Researcher: The target is the ApaG domain of human F-box only protein 3: VATTGDITVSVSTSFLPELSSVHPPHYFFTYRIRIEMSKDALPEKACQLDSRYWRITNAKGDVEEVQGPGVVGEFPIISPGRVYEYTSCTTFSTTSGYMEGYYTFHFLYFKDKIFNVAIPRFHMACPTFRV

The starting nanobody, numbered sequentially, is: QVQLVESGGGLVQPGGSLRLSCAASGFSFNSKEVYAMGWFRQAPGQGLEAVAAIRGSGGLRYYADSVKGRFTISRDNSKNTLYLQMNSLRAEDTAVYYCAAFIRDKYSGAGYTSYWGQGTLVTVSS

In silico complex, binder last:
Amino acid sequence: VATTGDITVSVSTSFLPELSSVHPPHYFFTYRIRIEMSKDALPEKACQLDSRYWRITNAKGDVEEVQGPGVVGEFPIISPGRVYEYTSCTTFSTTSGYMEGYYTFHFLYFKDKIFNVAIPRFHMACPTFRV
Amino acid sequence: QVQLVESGGGLVQPGGSLRLSCAASGFSFNSKEVYAMGWFRQAPGQGLEAVAAIRGSGGLRYYADSVKGRFTISRDNSKNTLYLQMNSLRAEDTAVYYCAAFIRDKYSGAGYTSYWGQGTLVTVSS
């Protein structure tokens, strides 16, 4: 969980063995993101998500970066009291890894004003693989 | 714009059969960008469970142990439709069934984006 101004980002994860493999090593995870603006935020704080940035690190320390527009093909508007949730996925070549990053937003009523909202580091691990 | 629309759910008695369909638009099943498509389910008060998946290369199919031998995943690329044939249904199969596609994110070297339908309810009850 991380809060940037009036916006809170929460993450949950799941390992999916049915979509994973050992040869080649693909350990498949889903993550669900919750983006929420406080009901107490001023109405002029309404904003729209423009892009995402991810830094993705596996257990060997290999890093991959993602910079792309929107999330899951959408550009959600976040306003006071709004909760937006989406699910996405990643793979690691190792049995564990973590993700972190930020979203870039603009204010709806001040479209030249942009800001970043942190995505807290979250860890993903396969709980029982030995080989 | 990627869309997935499920259909074919309903009420069925134990031992019965249903066939779920998932019509896809905004991408092609033949695209190299598709990692996998699959069916997931969620019973009331339970977490999301993977049921069956087919990898984008077209040959590899995976099933949850609880459905092996009873469920068959398939796809029709000409109709851009994914299917789940469910036979020998049990009360434990009662859930909302979701179609999902996992597609390579063109803004990442190795990342994927998931797309989900709104779900179709399957109820198995006498």
């Amino acid at each position: 969980v991380a809060t940037t101004g009036d916006i809170t980002v929460s993450v949950s994860t799941s390992f999916l063995p049915e979509l994973s493999s050992v040869h080649p090593p693909h350990y498949f995870f889903t993550y669900r993101i919750r983006i929420e603006m406080s009901k107490d935020a001023l109405p002029e704080k309404a904003c729209q998500l423009d892009s995402r940035y991810w830094r993705i690190t596996n257990a060997k320390g290999d890093v991959e970066e993602v910079q792309g527009p929107g999330v899951v093909g959408e550009f959600p508007i976040i306003s006071p009291g709004r909760v937006y949730e989406y699910t996405s996925c990643t793979t690691f070549s190792t049995t564990s890894g973590y993700m972190e990053g930020y979203y870039t937003f603009h204010f709806l009523y001040f479209k030249d004003k942009i800001f970043n909202v942190a995505i807290p580091r979250f860890h993903m691990a396969c709980p029982t693989f030995r080989v | 714009q990627v869309q997935l629309v499920e259909s074919g759910g309903g009420l069925v008695q134990p031992g019965g059969s249903l066939r779920l369909s998932c019509a896809a638009s905004g991408f092609s099943f033949n695209s190299k960008e598709v990692y996998a498509m699959g069916w997931f389910r969620q019973a009331p008060g339970q977490g999301l469970e993977a049921v069956a998946a087919i990898r984008g290369s077209g040959g590899l199919r995976y099933y949850a142990d609880s459905v092996k031998g009873r469920f068959t995943i398939s796809r029709d690329n000409s109709k851009n439709t994914l299917y789940l044939q469910m036979n020998s249904l049990r009360a434990e199969d009662t859930a909302v069934y979701y179609c999902a596609a996992f597609i390579r994110d063109k803004y990442s070297g190795a990342g994927y984006t998931s797309y989900w339908g709104q779900g179709t309810l399957v109820t198995v009850s006498s």

Modeller: All structures and binding outcomes here come from prediction, not measurement.

Researcher: What do S57V in CDR2 and G109R in CDR3 do?

Modeller: Predicted affinity is about unchanged, so the start remains the working design. Glycine only grazes target E64, whereas arginine lies against it and adds a backbone hydrogen bond, to no evident benefit. Neither residue at 57 keeps contact with the target.

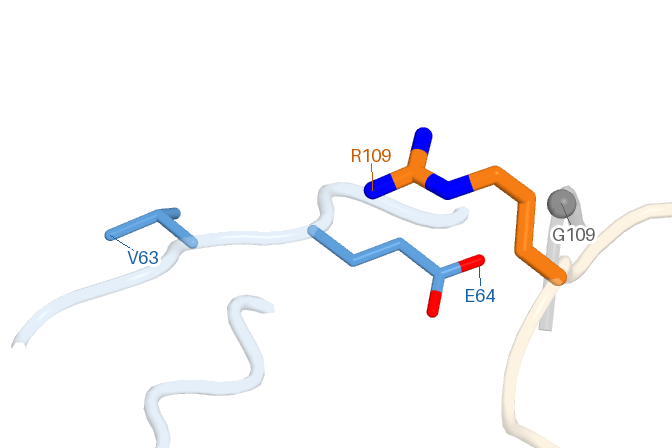
G109R beside target V63 and E64, with old side chains gray, new ones orange and target residues blue. Dashes in these pictures mark polar contacts in a single prediction; only those that persist from model to model count as bonds in the text.

Researcher: And D105Q with G111L, both in CDR3?

Modeller: Predicted affinity increases, and this variant becomes the working design. Glutamine trades a salt bridge to target R52 for hydrogen bonds to R52 and S88. Where glycine had no lasting contact, leucine nestles among target strand residues W54, I56, V66, T90 and M99. Covering that largely hydrophobic patch plausibly helps, though neither mutation is tested alone.

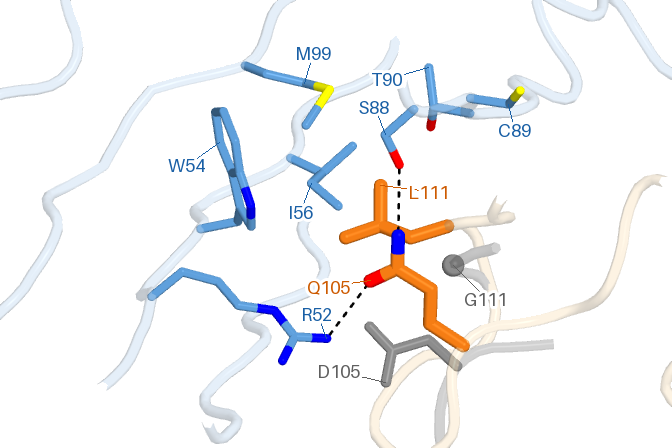
G111L and D105Q with target R52, W54, I56, S88, T90 and M99.

Researcher: What about Q105E and G109P?

Modeller: Predicted affinity holds level, and neither is kept. Glutamate restores the salt bridge to target R52 while still bonding to S88. Proline rests against target E64 but, lacking an amide hydrogen, loses glycine's backbone bond to it.

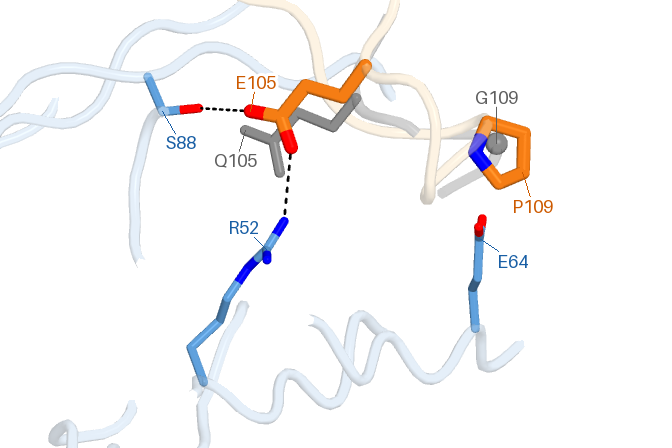
Q105E and G109P near target R52, E64 and S88.

Researcher: How does Q105Y fare with Y107L?

Modeller: Predicted affinity decreases, so the working design stands. Tyrosine at 105 leaves target R52 and S88 for V66 and the Q67 backbone. Leucine at 107 loses the old ring's contact with target G68 and P69, and the binder shifts its pose. Either loss could be responsible.

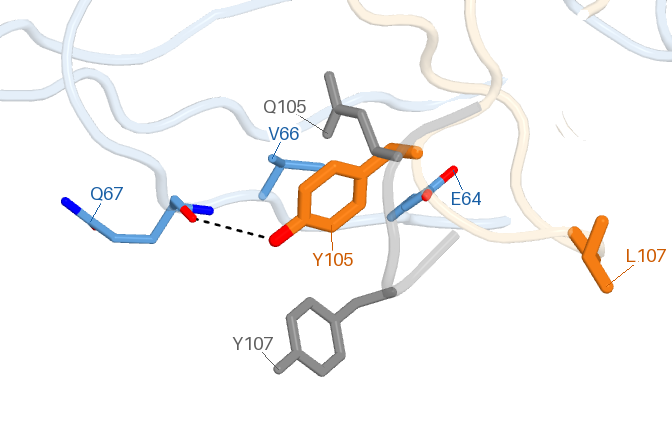
Q105Y and Y107L near target E64, V66 and Q67, with the old binder laid onto the new pose.

Researcher: Suppose G109R is paired with A110S.

Modeller: There is a large increase in predicted affinity, and both are carried forward. Arginine adds packing against target E64. Serine keeps alanine's backbone bonds to target E64, T90 and T91, and its hydroxyl also bonds to E64. Since G109R made little difference alongside S57V, serine may matter more, but the surrounding sequence differs too.

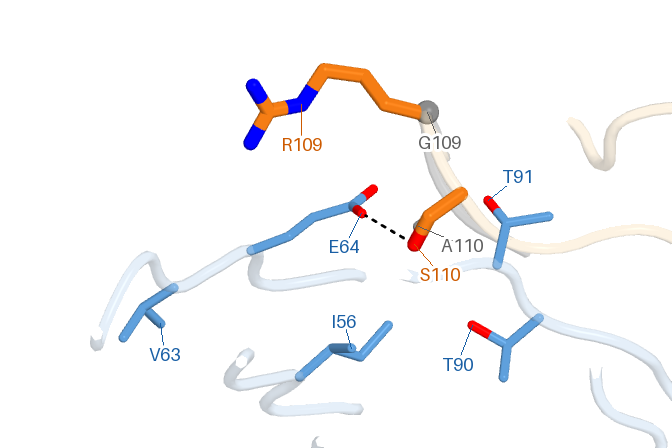
A110S and G109R with target E64, T90 and T91.

Researcher: Further along CDR3, what comes of Y112F and S114P?

Modeller: Predicted affinity increases, making this the working design. Phenylalanine, like tyrosine, sits against target F28 and T91, with backbone bonds to S88 and C89. Serine at 114 only brushed target C89, while proline presses on both T87 and C89. That packing, and perhaps a stiffer loop, could explain the pair's gain.

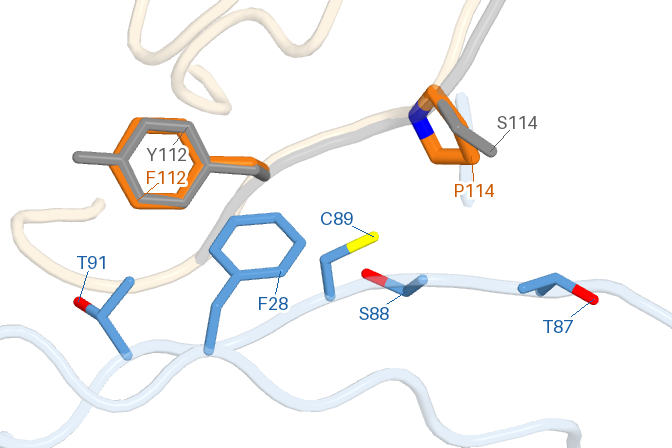
Y112F and S114P against target F28, T87, C89 and T91.

Researcher: In CDR2, what about R55I with S57V?

Modeller: Predicted affinity hardly moves, and neither is adopted. Arginine's hydrogen bonds to target S21, H26 and the L19 backbone give way to isoleucine's nonpolar contact with L19, which may compensate. Position 57 loses only a glancing touch on target H26.

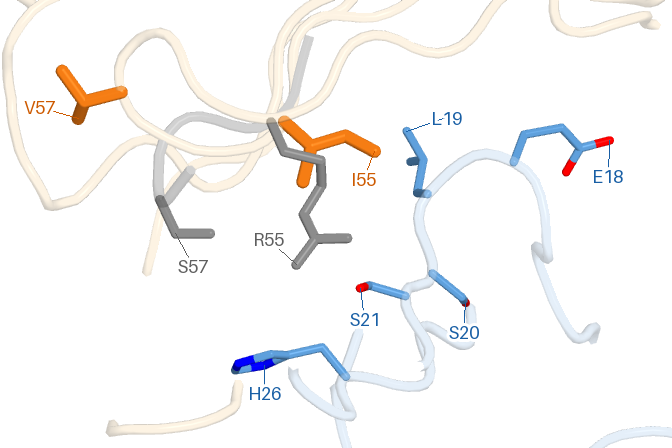
R55I and S57V by target L19, S21 and H26.

Researcher: And K106P with S108A in CDR3?

Modeller: The variant matches the working design in predicted affinity and is set aside. Lysine and proline both merely skim target R52. Alanine stays against target V66 but lacks serine's hydrogen bond to E64, suggesting that bond is dispensable.

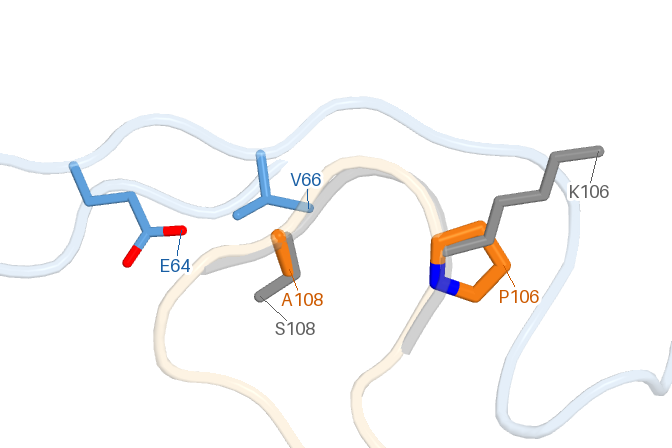
S108A and K106P with target E64 and V66.

Researcher: What happens with L111V and F112Y?

Modeller: No clear change in predicted affinity, so the working design stays. The shorter valine only just reaches target Y31, I56, V66 and T90, which leucine covered. Tyrosine retains target T91 and the backbone pairing with C89, but loses F28. The contacts don't explain why these losses cost so little.

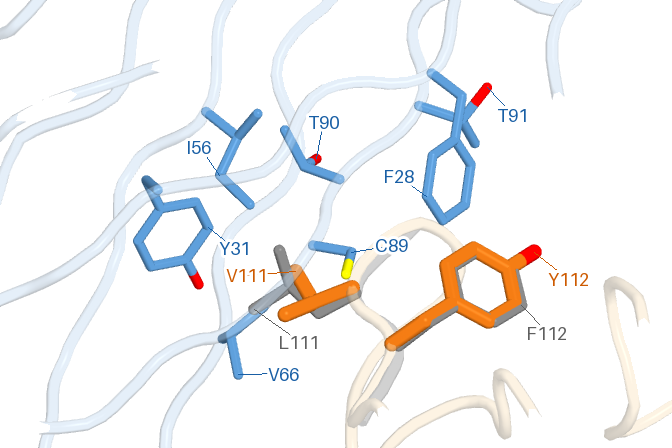
L111V and F112Y among target F28, Y31, I56, V66 and T91.

Researcher: How about Y35R in CDR1, together with R109P?

Modeller: Predicted affinity decreases sharply, and both are dropped. Arginine at 35 still bonds to the target's L19 backbone and touches F28, but loses tyrosine's packing on L19 and T91. Proline forfeits a backbone bond to target E64. Proline was tolerated at 109 earlier, so the missing aromatic ring is the likelier cause, though this pair cannot settle it.

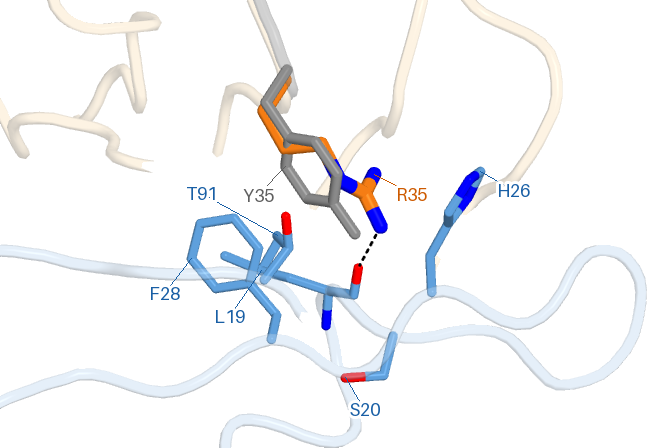
Y35R beside target L19, F28 and T91.

Researcher: What if R55I comes with L60S, also in CDR2?

Modeller: Predicted affinity is much the same, and neither is retained. Isoleucine again exchanges arginine's hydrogen bonds for contact with target L19. Leucine at 60 scarcely met target S21, so serine has little to lose.

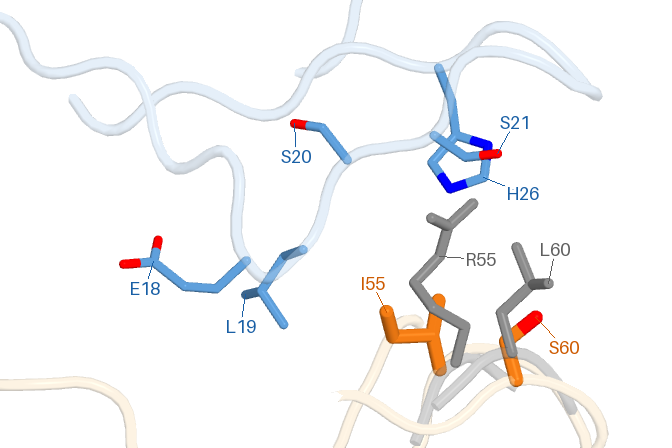
R55I and L60S near target L19, S21 and H26.

Researcher: And R61I in CDR2 with Q105E?

Modeller: This leaves predicted affinity about level and the working design unaltered. Position 61 has no stable target contact either way. Glutamate again pairs with target R52 and bonds to S88, apparently serving as well as glutamine.

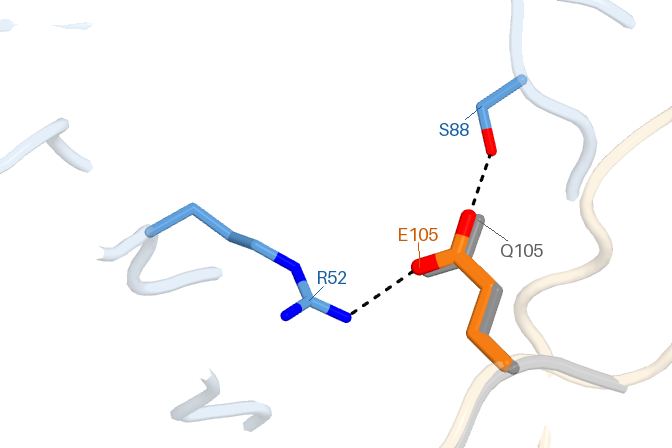
Q105E facing target R52 and S88.

Researcher: What do Y62H in CDR2 and F112L give?

Modeller: A decrease in predicted affinity, so they are discarded. Histidine keeps tyrosine's contact with target E18 and adds a bond to the S20 backbone. Leucine preserves the backbone bonds and contact with target F28, but leans on C89 instead of T91. An aromatic ring may fit that surface better, although Y62H could contribute.

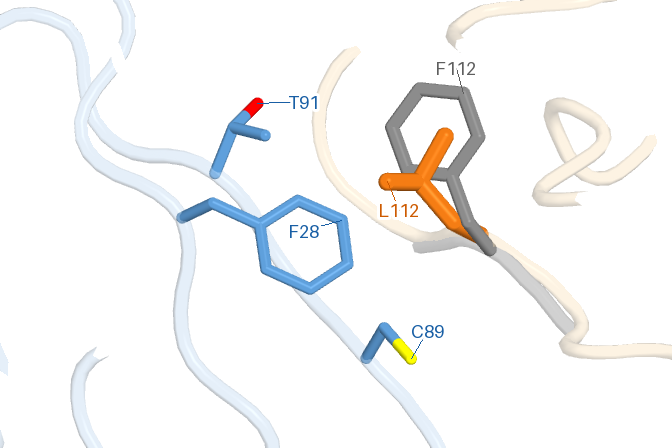
F112L with target F28, C89 and T91.

Researcher: How does Y62N do with F102I in CDR3?

Modeller: Predicted affinity shows no real change, and the variant is not kept. Asparagine stays against target E18 and bonds to the E18 and S20 backbones. Of phenylalanine's target partners, L19, F28 and C89, isoleucine retains only F28. The polar gains may offset the lost packing.

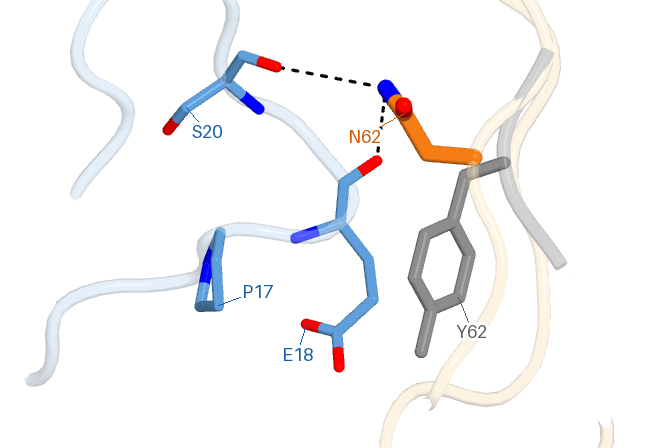
Y62N beside target P17, E18 and S20.

Researcher: What about Y35T and F102W?

Modeller: With these, predicted affinity decreases, and the working design stands. Threonine touches target F28 but loses tyrosine's hold on L19 and T91, including the hydrogen bond. Tryptophan keeps target L19 and C89 but loses F28. This fits a preference for tyrosine at 35 without isolating it.

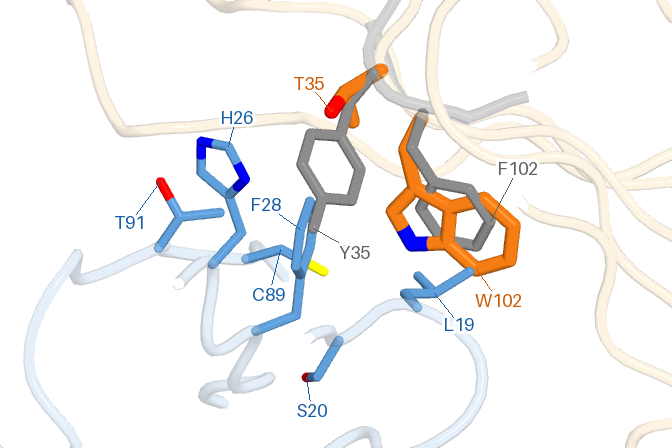
Y35T and F102W among target L19, F28, C89 and T91.

Researcher: And S110H with F112E?

Modeller: Predicted affinity decreases greatly, so neither is taken up. Histidine keeps serine's bonding pattern and adds contact with target I56 and F92. Glutamate hydrogen-bonds to target T91 but loses the ring's packing on F28 and T91. Placing a charge on that fairly nonpolar surface is probably costly, though histidine's bulk may also matter.

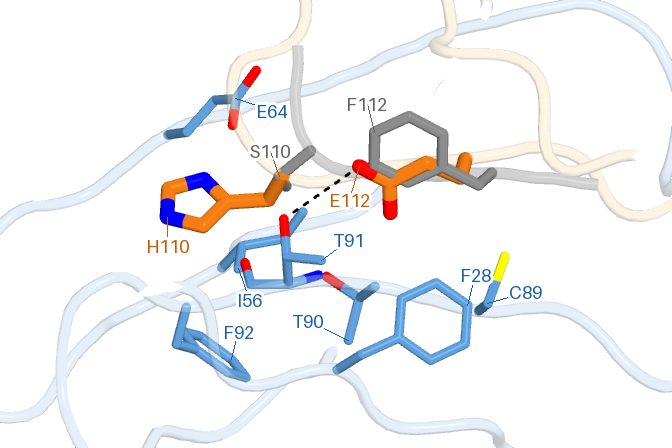
S110H and F112E with target F28, I56, E64, T91 and F92.

Researcher: Which design comes out best overall?

Modeller: The one carrying D105Q, G109R, A110S, G111L, Y112F and S114P, with a confidently modelled interface and predicted affinity far above the start: QVQLVESGGGLVQPGGSLRLSCAASGFSFNSKEVYAMGWFRQAPGQGLEAVAAIRGSGGLRYYADSVKGRFTISRDNSKNTLYLQMNSLRAEDTAVYYCAAFIRQKYSRSLFTPYWGQGTLVTVSS

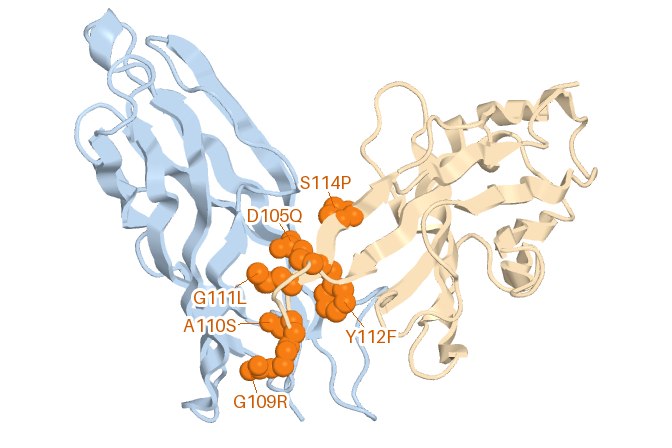
The whole final complex, with the target pale blue, the binder pale orange and side chains that differ from the start as orange spheres.

Researcher: What does this target want from a binder?

Modeller: The predictions favor a CDR3 that lies along the target's strands, with binder positions 110 and 112 pairing backbone to backbone with target T91 and C89. Because mutations come in pairs, individual preferences are inferred. They point to serine at 110, beside arginine at 109, to engage target E64; leucine or valine at 111 over the hydrophobic patch; an aromatic ring at 112; and proline at 114. Glutamine or glutamate at 105 suits target R52 and S88. Tyrosine looks worth keeping at 35, against target L19 and F28, and at 107, against target P69. CDR2 appears more tolerant.

The predictions disfavor variants that strip the ring from 35, put leucine or especially glutamate at 112, or give up the contacts of 105 and 107 together.